# Antibody Fv mutations against a Natronomonas pyridoxamine 5'-phosphate oxidase family protein

Target (its residues carry no chain prefix): MHPKIRMSDEEREAFLERNKTLRVATNSSDGYPHNVPVGYHYRDGRVYFPSDERSKKTANIRHDDKVCCIVDEGTAGDDYETLSGVMIQGRATIYDEGEHETMTHDALMDEIFEGEVKDQERYERVDRVVIEVEPENVVAWDFSKVN

Starting Fv (heavy chain HC and light chain LC, each numbered sequentially): VH: DVQLQESGPSLVKPSQTLSLTCSVTGDSVTRDAWSWIRKFPGNRLEYMGYVLTRGSIYYNPSLKSRISITRDTSKNQYYLDLNSVTTEDTATYYCANRVLVYWGQGTLVTVSA VL: DIVLTQSPATLSVTPGNSVSLSCRASQSVRKSLHWYQQKSHESPRLLIKAAKHLQSGIPSRFSGSGSGTDFTLSINSVETEDFGMYFCQQSRSRLLTFGGGTKLEIK

All structures and binding outcomes here are computer predictions rather than measurements.

## HC T53->E and HC R98->E

Problem: I'm deciding whether to order this variant. Does it bind better or worse than the reference, the starting design?

Solution: Far worse, by prediction, with no reliable pose. In the reference, HC T53 (CDR-H2) packs against H41 and hydrogen-bonds to E111, while HC R98 (CDR-H3) forms a salt bridge with D110. Glutamates probably repel these acidic partners.

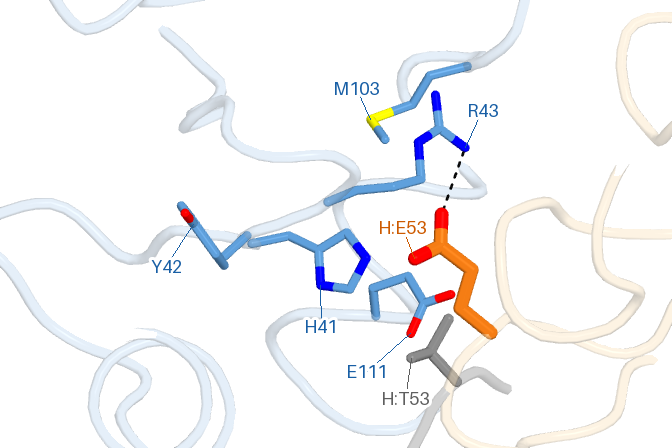
HC T53->E near target H41, R43 and E111, with the old side chain gray, the new orange and target residues blue. The close-ups each come from a single predicted structure, whose polar contacts are dashed; the text follows the consensus of the predictions, so the two can differ.

## HC L52->H and LC S91->N

Problem: I'm working through a panel: do these mutations make the binder stick better?

Solution: No, predicted binding is much worse, and placement becomes uncertain. HC L52 rests against D110, E111 and E114, where polar histidine may fit poorly. LC S91 only grazes D106, but either mutation could be responsible.

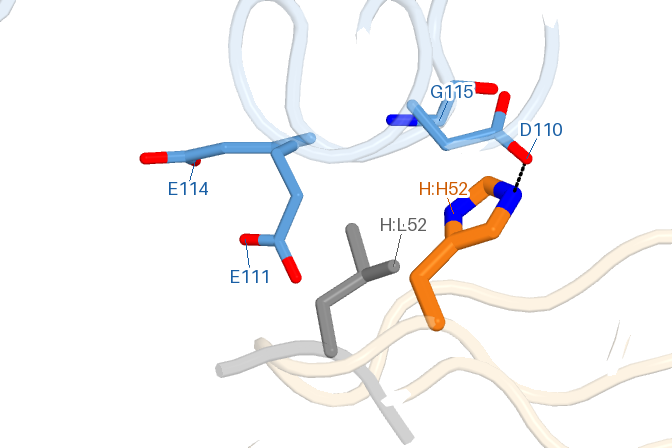
HC L52->H beside target D110, E111 and E114.

## HC Y102->H and LC H53->E

Problem: Does this pair disrupt association with the target?

Solution: No, modelled association is essentially unaffected, so the reference stays. HC Y102 (CDR-H3) loses only a marginal contact with target T102. LC position 53 (CDR-L2) loosens its packing against E99, while HC R98 gains a salt bridge with D106, perhaps compensating.

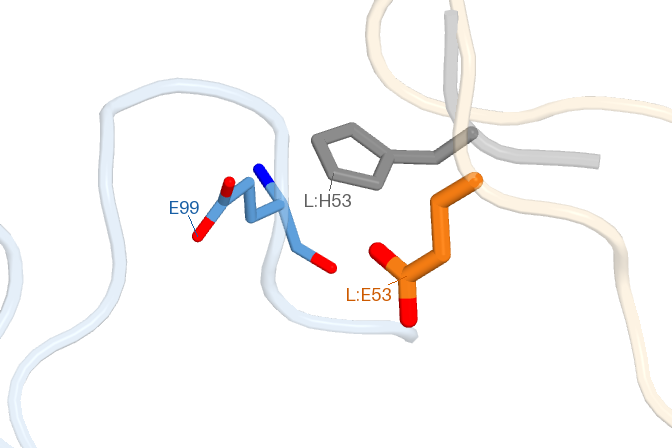
LC H53->E beside target E99.

## HC L52->D and LC R30->K

Problem: I'm curious: is the target held more firmly than by the reference?

Solution: No, far less firmly in the prediction, which yields no dependable pose. Aspartate puts negative charge where HC L52 meets an acidic cluster. Lysine keeps the charge of LC R30 (CDR-L1) but may not reproduce its bonds to D127 and the E124 backbone.

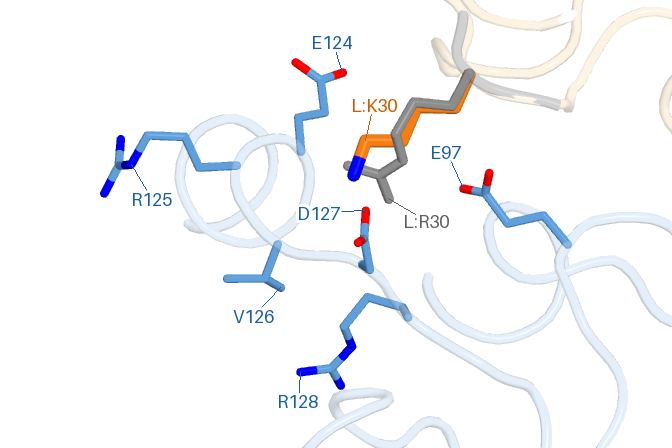
LC R30->K near target E124, V126 and D127, with the variant laid onto the earlier design's pose.

## HC Y50->F and LC S32->G

Problem: Would this variant bind better or worse than the reference?

Solution: Neither; it is predicted to be about the same and is not kept. HC F50 (CDR-H2) still packs against D110 but cannot hydrogen-bond to it, and LC G32 (CDR-L1) gives up serine's bond to E97. Both hydroxyls appear dispensable here.

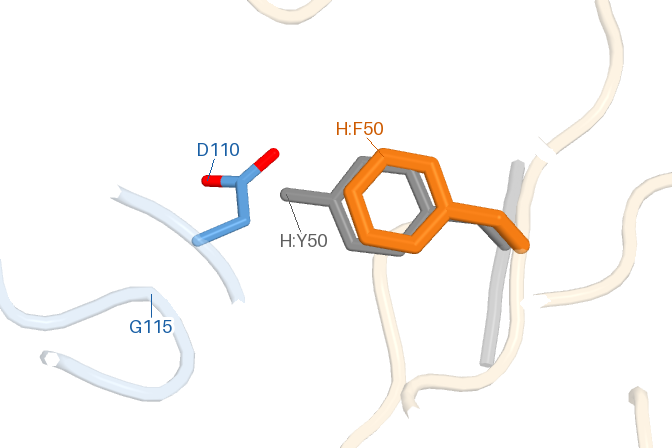
HC Y50->F beside target D110 and G115.

## LC S93->R and LC R94->H

Problem: Do these CDR-L3 mutations help the binder stick?

Solution: Yes, predicted binding improves, and this becomes the reference. LC S93 only brushes D106, whereas arginine forms a salt bridge with E124. LC H94 gives up arginine's bonds to D110 and the G115 backbone, but HC R98 and LC S91 gain bonds to D106. Moving the positive charge along the loop seems to suit this surface.

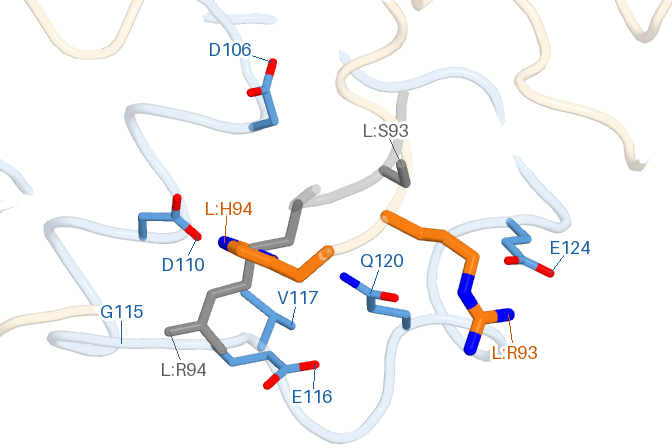
LC S93->R and LC R94->H near target D106, D110, G115 and E124.

## HC V99->F and LC R30->L

Problem: Is association disrupted by this pair?

Solution: Yes, severely, according to the model. LC L30 packs against E124 but cannot replace arginine's salt bridge with D127. HC F99 (CDR-H3) touches T104 as valine does, yet neighbouring HC R98 loses D106 and A107, suggesting the ring crowds the loop.

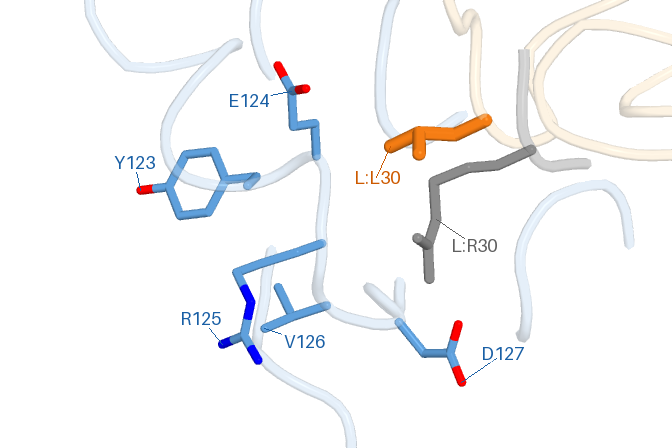
LC R30->L near target E124 and D127.

## HC L52->I and LC R93->L

Problem: Does this variant grip the target more firmly?

Solution: No, the computed grip is weaker. HC I52 preserves leucine's packing against D110, E111 and E114. LC L93 trades the E124 salt bridge for a glancing contact with Q120, making the lost charge the likelier cause.

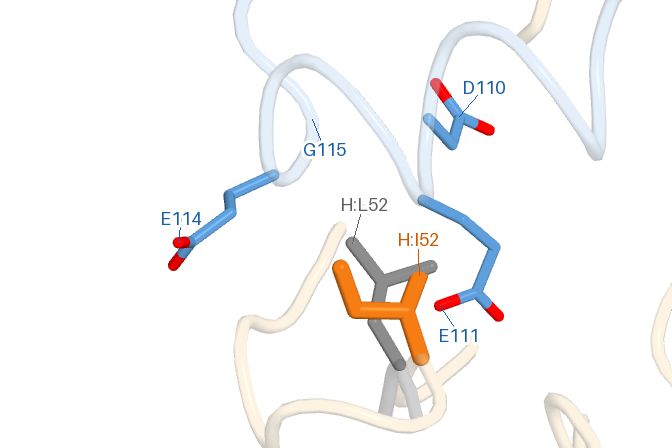
HC L52->I beside target D110, E111 and E114.

## HC R54->S and LC H94->R

Problem: Before I order it, is this variant better or worse than the reference?

Solution: Worse; predicted binding drops. HC R54 (CDR-H2) hydrogen-bonds to the backbone of E17 and N19 and packs against K20 and E114. Serine, apparently too short, merely skims E111 and E114. The restored LC R94 packs against D110 and G115 without recovering its salt bridge.

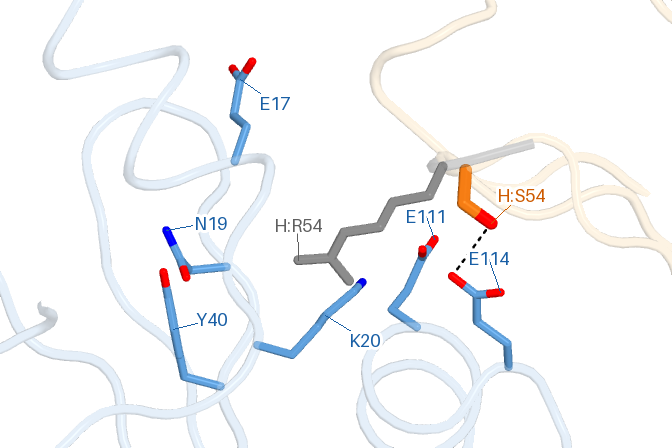
HC R54->S near target E17, N19, K20 and E114.

## HC R31->G and HC D32->N

Problem: Do these CDR-H1 mutations make the binder stick better?

Solution: Yes, modelled binding improves, and both are carried forward. HC position 31 only grazes R43 either way, while HC N32 replaces aspartate's salt bridge to R43 with a hydrogen bond. The contacts do not explain the gain, though removing an arginine near R43 may ease repulsion.

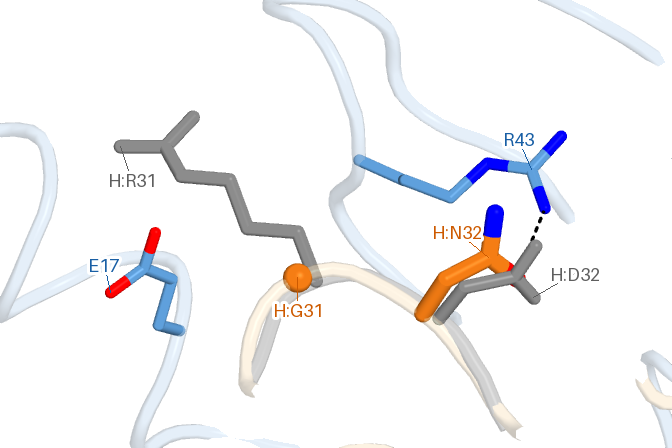
HC R31->G and HC D32->N near target E17 and R43.

## HC V99->I and HC V101->I

Problem: Do these CDR-H3 mutations disrupt association?

Solution: No, association is predicted to strengthen, giving a new reference. HC I99 keeps valine's packing against T102 and T104, and HC I101 lightly touches T102 as well as E101. LC S32 gains a hydrogen bond to D106, and LC K49 one to the G98 backbone. Slightly larger side chains may seat both chains more snugly.

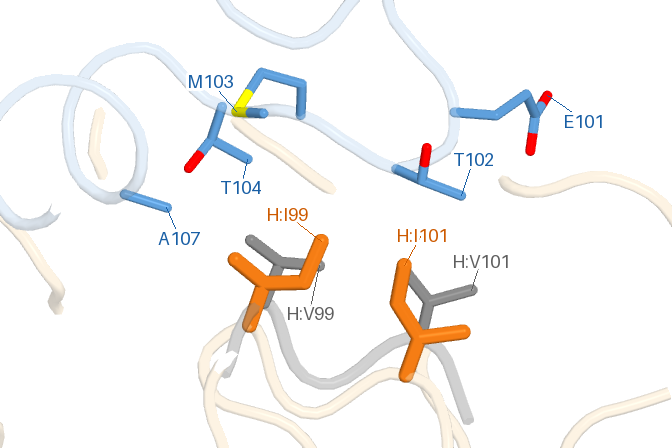
HC V99->I and HC V101->I near target E101, T102 and T104.

## HC I99->V and LC R93->G

Problem: I'd appreciate your insight: is the target now bound more firmly?

Solution: No, less firmly, the model suggests. HC V99 makes only faint contact with T102 and T104, where isoleucine packs, and LC G93 loses the E124 salt bridge. Both losses plausibly contribute.

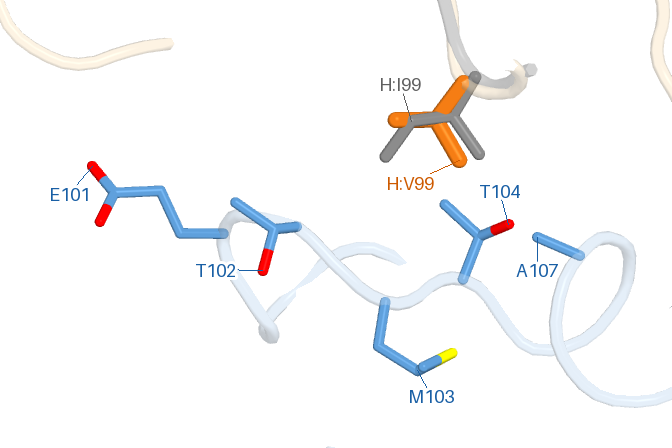
HC I99->V near target T102, T104 and A107.

## HC G31->R and LC R93->S

Problem: Does restoring these starting residues give better or worse binding?

Solution: Worse, by prediction. HC R31 gains a salt bridge with E17, but LC S93 loses the one with E124 and merely brushes D119 and R122. The E124 pairing may be the more valuable.

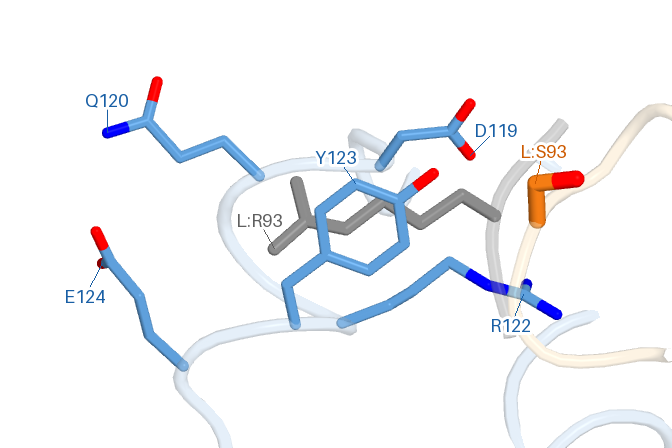
LC R93->S near target D119, R122 and E124.

## HC R54->N and LC H53->R

Problem: Next on my panel, does this pair improve binding?

Solution: No, computed binding falls sharply, and the pose shifts. HC N54 hydrogen-bonds to E111 but loses arginine's reach to E17, N19 and K20. LC H53 bonds to the E97 backbone and packs against G98 and E99; arginine finds no steady partner there. Positive charge alone seems insufficient, even by an acidic loop.

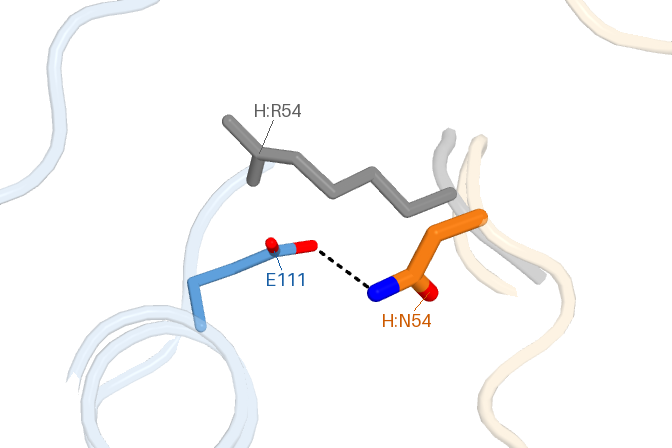
HC R54->N beside target E111, with the old binder laid onto the new pose.

## HC G31->R and LC R93->N

Problem: Does this combination disrupt association?

Solution: Yes, modelled association weakens. HC R31 again pairs with E17, while LC N93 holds no lasting contact. Like serine, asparagine probably lacks the length and charge needed for E124, although both variants also carry HC R31.

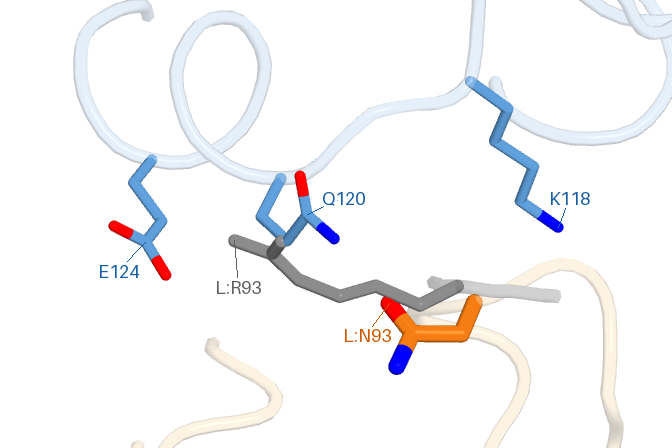
LC R93->N near target K118, Q120 and E124.

## HC I101->W and LC H53->T

Problem: Do these mutations leave the target held more firmly?

Solution: No, much less firmly, as predicted. HC W101 packs against E101, T102 and T104, more than isoleucine does, but LC K49 loses T104, possibly crowded out. LC T53 surrenders histidine's hold on the E97–E99 loop and only grazes G98.

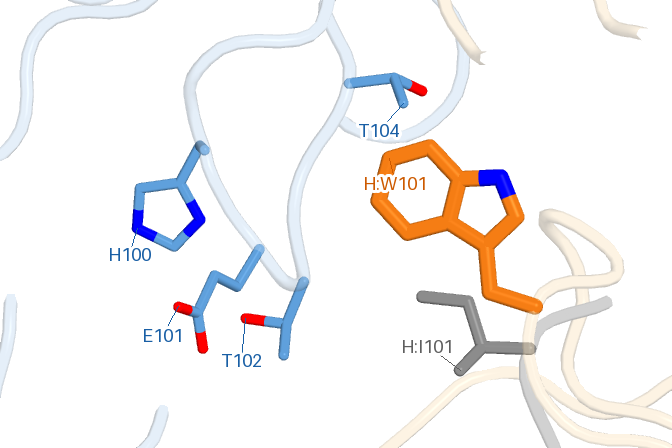
HC I101->W near target E101, T102 and T104.

## LC A50->S and LC S91->K

Problem: Should I expect better or worse binding from this variant?

Solution: Far worse binding is expected. LC S50 (CDR-L2) packs against E97 just as alanine does. LC K91 (CDR-L3) loses serine's hydrogen bond and packing with D106, and LC R93 loses its E124 salt bridge. Despite its complementary charge, lysine may be too long here.

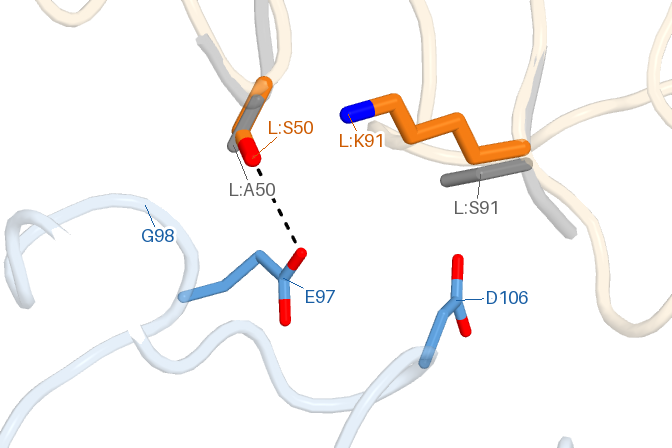
LC A50->S and LC S91->K near target E97, G98 and D106.

## What this target wants from a binder

The best design combines HC R31->G, D32->N, V99->I and V101->I with LC S93->R and R94->H. It is predicted to bind far better than the start, through a confidently modelled interface.

Final sequence: VH: DVQLQESGPSLVKPSQTLSLTCSVTGDSVTGNAWSWIRKFPGNRLEYMGYVLTRGSIYYNPSLKSRISITRDTSKNQYYLDLNSVTTEDTATYYCANRILIYWGQGTLVTVSA VL: DIVLTQSPATLSVTPGNSVSLSCRASQSVRKSLHWYQQKSHESPRLLIKAAKHLQSGIPSRFSGSGSGTDFTLSINSVETEDFGMYFCQQSRRHLLTFGGGTKLEIK

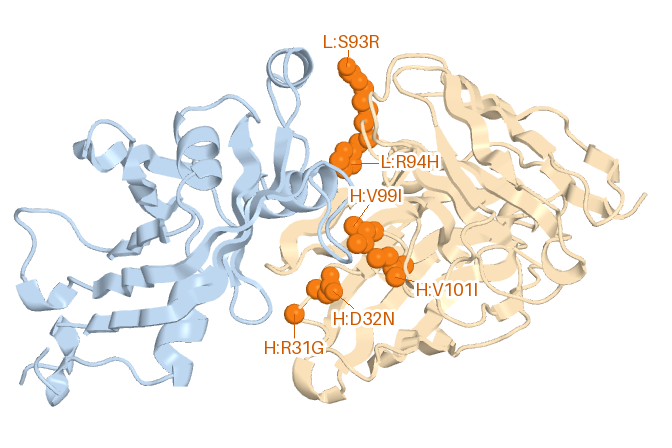
The final complex, with the target pale blue, the binder pale orange and side chains that differ from the start as orange spheres.

Mutations come in pairs, so individual preferences are inferences. The predictions favor well-placed arginines against this acidic surface: HC R98 at D110, LC R93 at E124, LC R30 at D127, and HC R54 at the E17 and N19 backbone.

They also favor moderate aliphatic side chains, with HC L52 against D110, E111 and E114 and isoleucines at HC 99 and 101 near T102. Compact polar residues suit HC N32 at R43, HC T53 at E111 and LC S91 at D106, while LC H53 fits the E97–E99 loop.

The predictions argue against acids at HC 52, 53 or 98, large aromatics at HC 99 or 101, lengthening LC S91, and replacing the anchoring arginines. Extra positive charge appears useful only where it fits.